# Side chain by side chain: a nanobody for a DUF433 protein

Our target is the DUF433 domain-containing protein from Rhodohalobacter.

Target sequence: MAPGNNPIEKRKDVLGGTPVFKSTRVPVSTFFEYLELGHTINDFLNDFPTVSREQAIQVLEKFKDQLLQPQ

Starting nanobody, numbered sequentially along the chain: QVQLVESGGGSVQPGESLRLSCQASGRTSSINVMAWYRQAPGKQRELVARIIGSRLTEYGDSAWGRFTISRDNTRNTVYLQMTSLNVEDTAVYYCNGDNPYGPADEEIVDYWGRGTQVTVSS

Modelled complex:
């Protein structure tokens, strides 16, 4: 993922440095909690409209890519 | 500007149930956390229940297992279903709305209703 296209941001002044979707105060963990409870990406986006679908998908792709990296 | 109006309070006997409602109006699109707090005479205001978005719930110690918070599909109304009420639940119940999970550059503002009285007595 190119540096300028990173969907995740950590800033000390946003929730104590918790990973959030870039340019938002929405924790990435909240997205995964929705999915873990069986809710859809659309349910999450409807509840947190400051996050775009592109950002949500980019987060999933980021973790997929990390899992597929050679060790 | 957001206005929060509570309803559903009243007097009941121990063991009975009540359902509180909080209706939000105005510019509500950024309110992504809703909560119920209560304050009994001589006590500090305490969290009863919180809902993040429309799916993630948290409960205060006094509410666990007896109360359920929920939010309707339009996201403008939040409910508190209270069961197995006892005299210690007597308090003014306040609705709170908050925007902690919005755009990074948006100011964080919270809103409070005027409260609804719940009285549990035999």
């Amino acid at each position: 993922m190119a540096p300028g296209n990173n969907p995740i941001e950590k800033r000390k002044d946003v929730l104590g440095g918790t990973p959030v979707f870039k340019s938002t105060r929405v924790p990435v963990s909240t997205f995964f909690e929705y999915l873990e409870l069986g809710h859809t990406i659309n349910d999450f986006l409807n509840d947190f409209p400051t996050v775009s679908r592109e950002q949500a998908i980019q987060v999933l792709e980021k973790f997929k890519d990390q899992l597929l990296q050679p060790q | 500007q957001v206005q929060l109006v509570e309803s559903g309070g009243g007097s009941v006997q121990p063991g009975e149930s009540l359902r509180l409602s909080c209706q939000a109006s105005g510019r509500t699109s950024s309110i992504n956390v809703m909560a119920w707090y209560r304050q009994a005479p001589g006590k500090q205001r305490e969290l009863v229940a919180r809902i993040i978005g429309s799916r993630l719930t948290e409960y205060g110690d006094s509410a666990w297992g007896r109360f359920t918070i929920s939010r309707d599909n339009t996201r403008n109304t939040v409910y508190l279903q209270m069961t197995s009420l006892n005299v210690e639940d007597t308090a003014v119940y306040y609705c709170n709305g908050d925007n902690p999970y919005g755009p990074a550059d948006e100011e964080i503002v919270d809103y409070w209703g005027r409260g609804t009285q719940v009285t549990v007595s035999s």

All the structures and effects we discuss are computed predictions, and real binding may differ.

## 1. S54E+A104G+I108V

We begin with S54E+A104G+I108V, which is predicted to weaken binding sharply. In the baseline, our starting nanobody, S54 in CDR2 hydrogen-bonds to the target's Y34 and D47. In CDR3, A104 rests against target S23 and T24, and I108 against R25. The variant cannot be placed reliably, so its contacts are unknown, but glutamate may be repelled by D47.

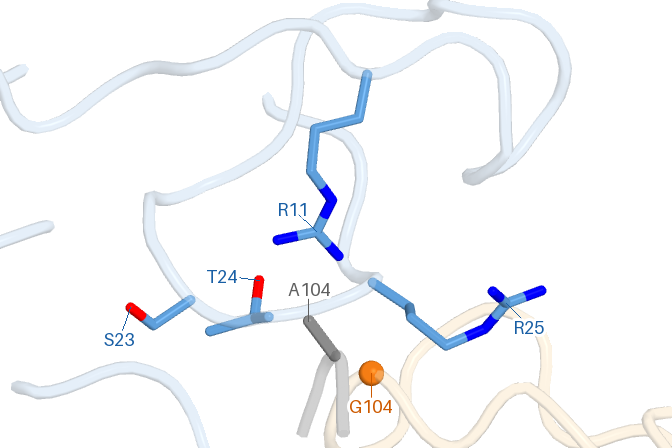
A104G near target R11, S23, T24 and R25, with the old side chain gray, the new one orange and target residues blue. In every panel, a dashed line is a polar contact in that particular model; the text counts only contacts that most of the models share.

## 2. I52S+G53R+A104I

For I52S+G53R+A104I, the prediction is much weaker binding. The binder's I52 ordinarily leans on target F48, while G53 just grazes Y34, D47 and F48. No trustworthy complex emerges. Serine plausibly gives up a hydrophobic contact, and arginine and isoleucine may crowd spots that held small residues.

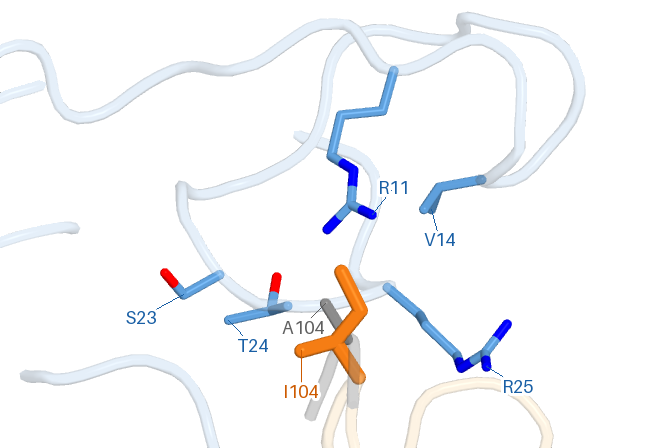
A104I beside target R11, V14, S23, T24 and R25.

## 3. S54K+A104Q

S54K+A104Q is predicted to weaken binding, and leaves the binder's placement uncertain. Lysine might seem a natural partner for the target's D47, but it is far longer than the serine that hydrogen-bonds there. Glutamine likewise adds length where the binder's backbone meets target S23. Either could be a poor fit.

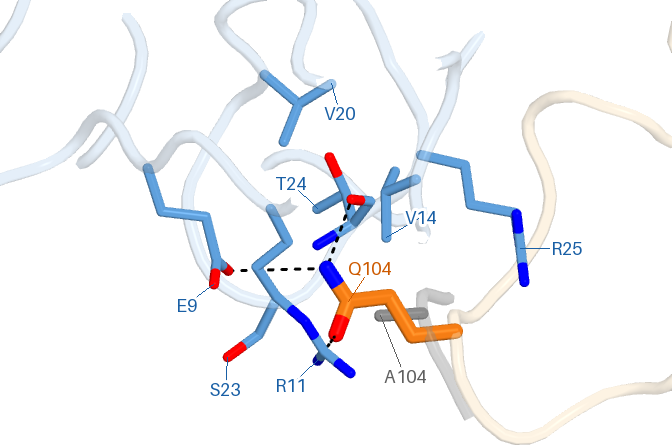
A104Q among target residues including R11, S23, T24 and R25.

## 4. G53P+L56F

With G53P+L56F, both in CDR2, predicted binding falls steeply. The baseline's L56 lies against E33 and Y34 on a target helix. We have no reliable pose for the variant, though proline could restrict a turn that glycine allows, and a rigid ring may not fit where leucine does.

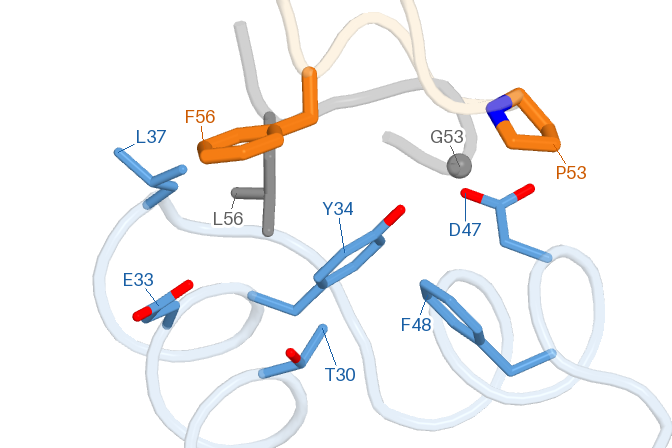
G53P+L56F with target E33, Y34, L37, D47 and F48.

## 5. N32L+L56F

Pair that phenylalanine with a CDR1 swap, N32L+L56F, and binding is again predicted to weaken greatly. The binder's N32 only brushes target D47 and F48. Without a dependable structure, we can suspect L56F, shared with the previous step, but cannot separate it from its partners.

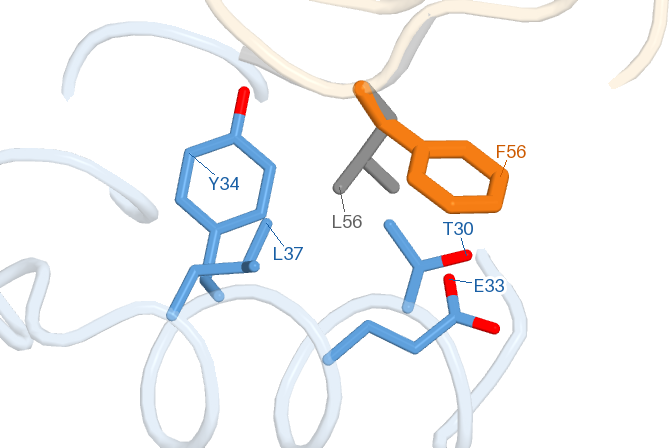
L56F, with the variant laid onto the earlier design's pose, near target T30, E33, Y34 and L37.

## 6. N32R+G53D+L56P

N32R+G53D+L56P brings a large predicted loss of binding, with no settled pose to inspect. Aspartate at binder position 53 would put negative charge near the target's D47. Proline at 56 would take away leucine's reach toward E33 and Y34 while constraining the backbone. What arginine contributes is unclear.

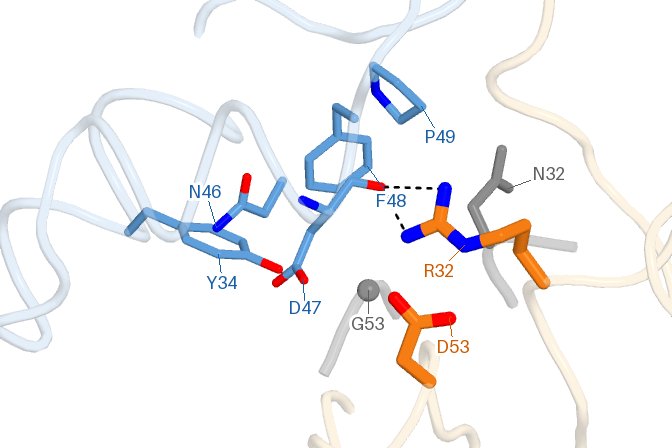
N32R+G53D near target Y34, N46, D47, F48 and P49.

## 7. L56M+I108D

Next comes L56M+I108D, predicted to weaken binding. Methionine is a more flexible stand-in for leucine against target E33 and Y34. Aspartate offers a charge to the target's R25, but sacrifices the nonpolar surface that I108 lays against it. That may be a poor trade, though the complex is too uncertain to tell.

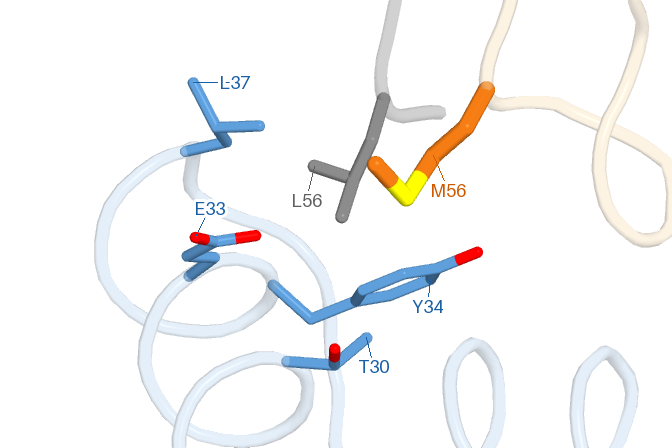
L56M beside target T30, E33, Y34 and L37.

## 8. S54G+Y101Q

Weaker binding is the prediction for S54G+Y101Q. The baseline's Y101, in CDR3, nestles among target L15, V26, P27 and F48, a hydrophobic patch that polar glutamine would probably cover poorly. Glycine, meanwhile, removes the serine hydroxyl near target D47. The variant has no reliable placement to test either idea.

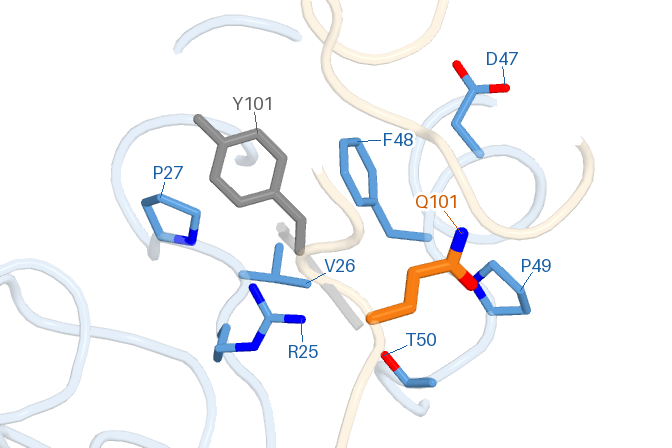
Y101Q with nearby target residues including V26, P27 and F48.

## 9. S54G+R55G+I108V

S54G+R55G+I108V is also predicted to weaken binding, again without a credible pose. In the baseline, R55 stretches along target Y34 and H39 and forms a salt bridge with D43. Adjacent glycines strip away that side chain and serine's, and may loosen CDR2. Valine offers target R25 less surface too.

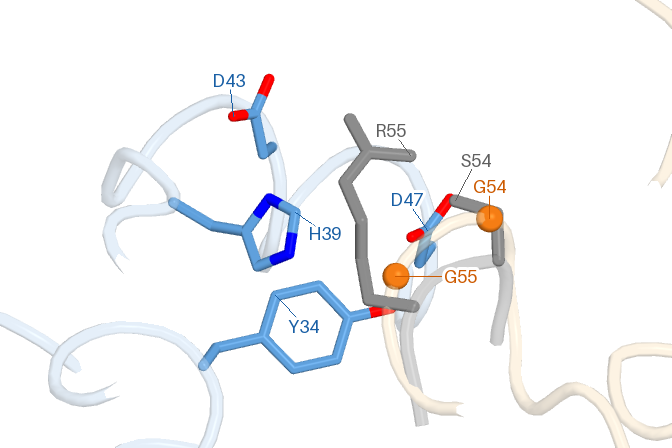
S54G+R55G near target Y34, H39, D43 and D47.

## 10. P100L+I108L

Now take P100L+I108L, in CDR3, which is predicted to strengthen binding greatly. The binder's L100 keeps proline's backbone hydrogen bond to target R25 and adds a contact with L15. L108 lies against R25, as isoleucine did. The new leucine-to-leucine contact is an appealing explanation, but the swaps arrive together, so they share the credit. This becomes our baseline.

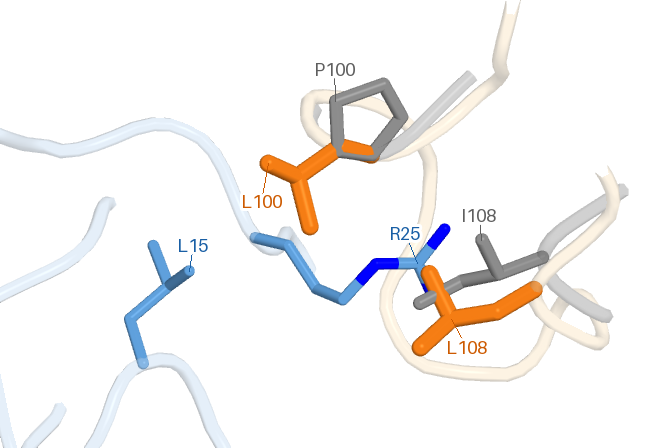
P100L+I108L with target L15 and R25.

## 11. S30G+D98N+Y101F

On that baseline, S30G+D98N+Y101F is predicted to strengthen binding. Binder positions 30, in CDR1, and 98, in CDR3, make no consistent target contact before or after. F101 stays against target P27 and F48 but loses touch with V26 in this model, while the binder's I52 gains a backbone hydrogen bond to Y34.

Shedding a hydroxyl may suit the hydrophobic patch, or the other swaps may reshape the loops; the contacts do not settle it. We carry all three forward.

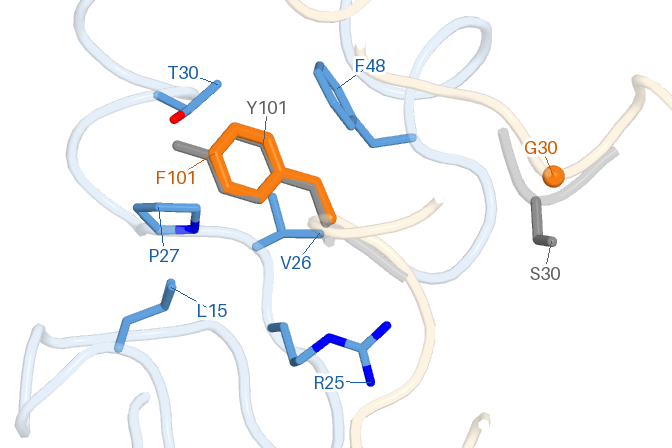
S30G+Y101F with target residues including L15, V26, P27 and F48.

## 12. S54T+P103L

S54T+P103L leaves predicted binding essentially unchanged. The binder's T54 preserves serine's hydrogen bonds to target Y34 and D47 and fits more closely against D47. In CDR3, L103 does what proline did, touching target T50 and bonding through its backbone to R25. Even a new salt bridge from binder D105 to target R11 brings no net gain, so we keep the baseline.

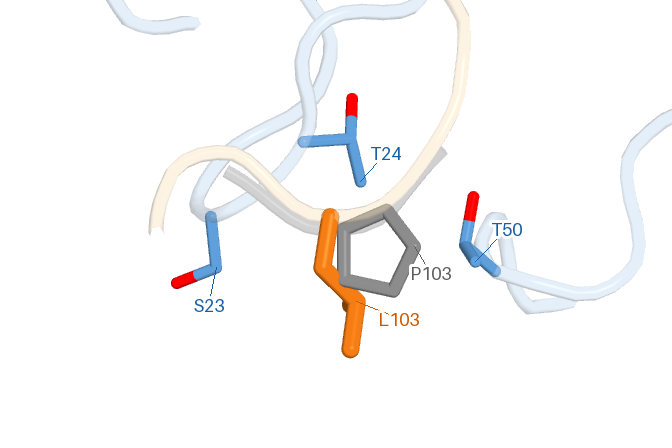
P103L beside target S23, T24 and T50.

## 13. R55L+P103D

With R55L+P103D, binding is predicted to weaken. The binder's L55 still touches target Y34 and H39 and reaches D43, but cannot form arginine's salt bridge. D103 retains the backbone bond to target R25 and loses the T50 contact. Either loss could matter, and neither swap is kept.

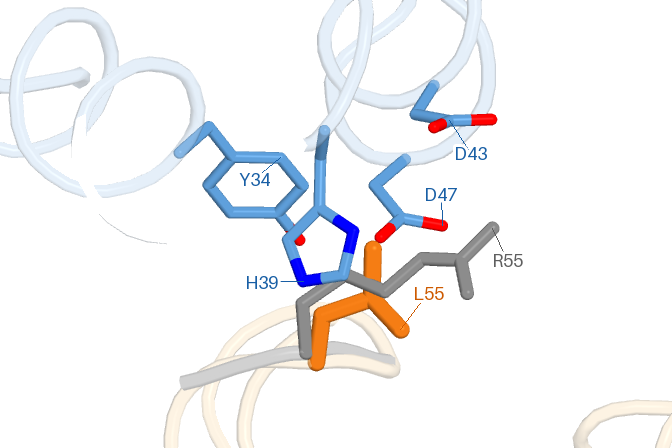
R55L with target Y34, H39, D43 and D47.

## 14. V33I+S54T

Threonine returns in V33I+S54T, and this pair is predicted to strengthen binding. The binder's T54 again keeps the hydrogen bonds and adds close contact with target D47. Position 33, in CDR1, has no lasting target contact with either side chain. Since S54T brought no gain alongside P103L, I33 may help indirectly, perhaps by supporting the loops, but neither swap is tested alone. Both enter the baseline.

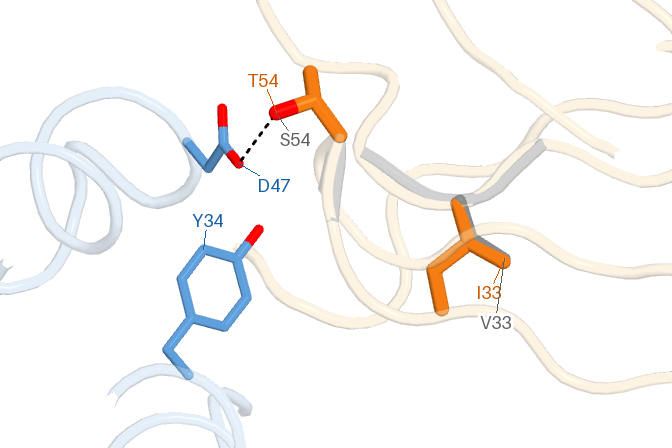
V33I+S54T with target Y34 and D47.

## 15. T54N+L56F

T54N+L56F is predicted to weaken binding substantially. The binder's N54 reproduces threonine's contacts, but F56 touches only target E33, losing Y34. Elsewhere, binder R55 gains a salt bridge to target D47 and F101 reaches L15, without making up the difference. Given the earlier L56F variants, the ring is the likelier cause. The baseline stands.

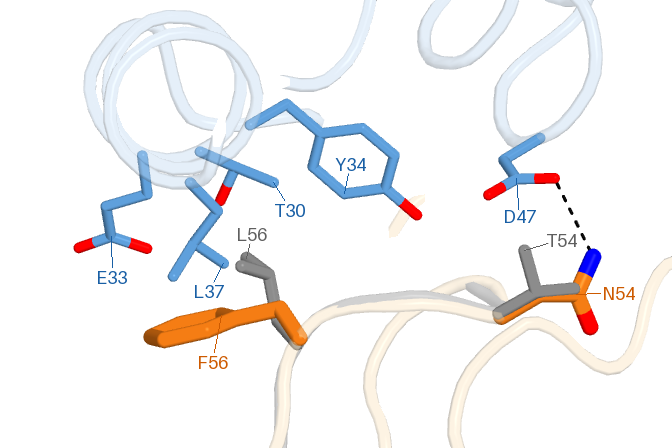
T54N+L56F with target E33, Y34, L37 and D47.

## 16. N99D+F101Y+G102M

In CDR3, N99D+F101Y+G102M produces a steep drop in predicted binding. The binder's Y101 adds target L15 to its contacts, and M102 reaches F48, P49 and T50. But positions 99 and 102 both lose their backbone hydrogen bonds to target R25, and A104 comes away from S23 and T24.

A side chain at 102 may displace the loop, trading backbone pairing for less useful surface contact. We discard this variant.

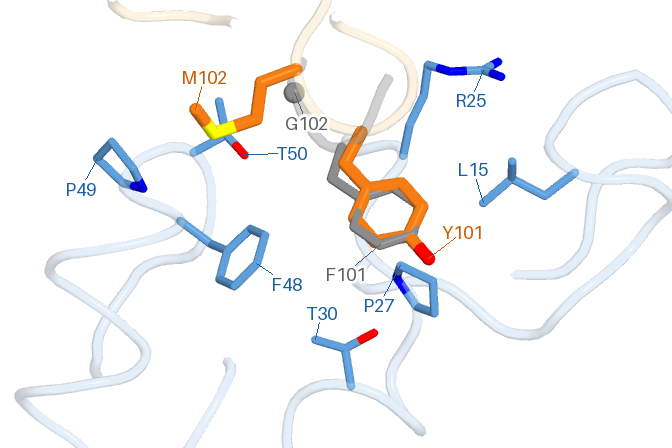
F101Y+G102M with target L15, R25, P27, F48, P49 and T50.

## 17. R55T+L56Y+L100I

For R55T+L56Y+L100I, we see much weaker predicted binding. The binder's T55 hydrogen-bonds to target D47 but abandons arginine's contacts with Y34, H39 and D43. Y56 hydrogen-bonds to target E33 and touches Y34 and L37, while I100 keeps leucine's contacts.

Nearby, binder T54 loses its backbone bond to Y34 and a bond to D47, and N32 leaves target F48. The new bonds apparently cannot replace the original CDR2 network, and we stay with the baseline.

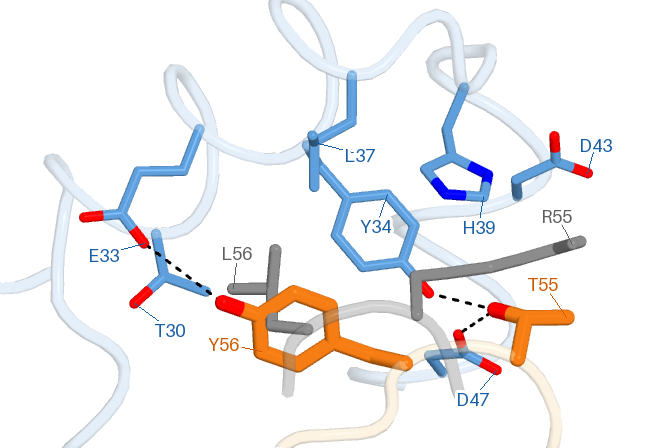
R55T+L56Y with target E33, Y34, L37, H39, D43 and D47.

## 18. N32G+T54I+L100I

N32G+T54I+L100I is predicted to weaken binding severely, and the pose shifts. The binder's I54, lacking a hydroxyl, touches target Y34 and L37 and no longer bonds to D47. G32 exchanges contact with target F48 for a backbone bond to D47. I100 loses L15 and R25, and R55 slips off Y34, H39 and D43.

Other contacts form, including binder I52 against target P27, but seem not to compensate. Because I100 held its contacts in the previous step, the shift more likely involves position 32 or 54. The baseline stays.

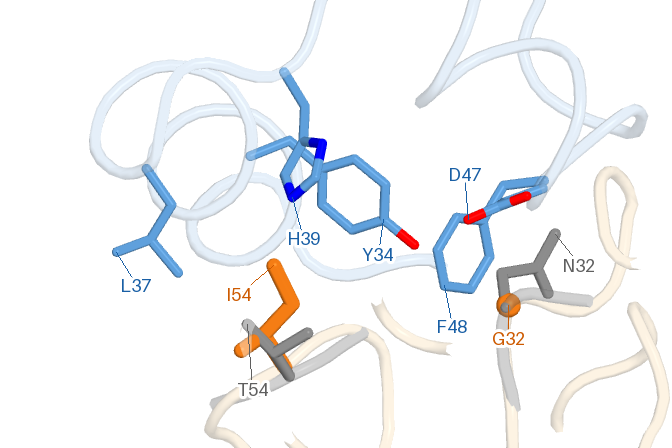
N32G+T54I, with the old binder laid onto the new pose, near target Y34, L37, H39, D47 and F48.

## What this target wants

The best design comes from step 14 and carries S30G+V33I+S54T+D98N+P100L+Y101F+I108L. It has a confidently modelled interface and is predicted to bind much more strongly than the starting nanobody.

Final sequence: QVQLVESGGGSVQPGESLRLSCQASGRTSGINIMAWYRQAPGKQRELVARIIGTRLTEYGDSAWGRFTISRDNTRNTVYLQMTSLNVEDTAVYYCNGNNLFGPADEELVDYWGRGTQVTVSS

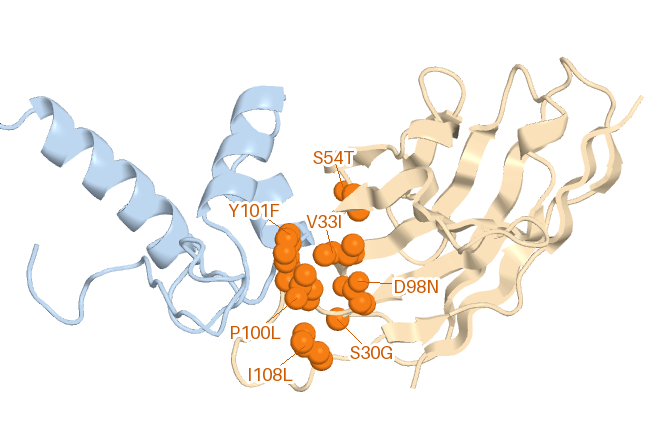
The whole final complex, with the target pale blue, the binder pale orange and side chains that differ from the start as orange spheres.

So what do the predictions favor? In CDR2, they favor a small hydroxyl-bearing residue at 54, threonine or serine, beside the target's Y34 and D47. Arginine at 55 spans target Y34 and H39 and pairs with D43. Leucine at 56 fits against target E33 and Y34, and every variant replacing it fares worse. The binder's I52 and, from CDR1, N32 both meet target F48.

In CDR3, they favor hydrophobic side chains on a backbone that hydrogen-bonds to the target's R25. Binder L100 meets target L15, F101 covers V26, P27 and F48, and L108 lies along R25. Glycine at 102 and alanine at 104 seem to let the backbone pair closely with target R25 and S23. At 103, proline or leucine keeps contact with target T50.

The predictions argue against replacing the binder's G53 or G102, putting charge or extra bulk at 54, losing the arginine at 55, adding a ring at 56, or enlarging A104. Since every swap comes with others, these preferences are inferences. Together, they favor adding hydrophobic contact while leaving the existing hydrogen bonds and salt bridge in place.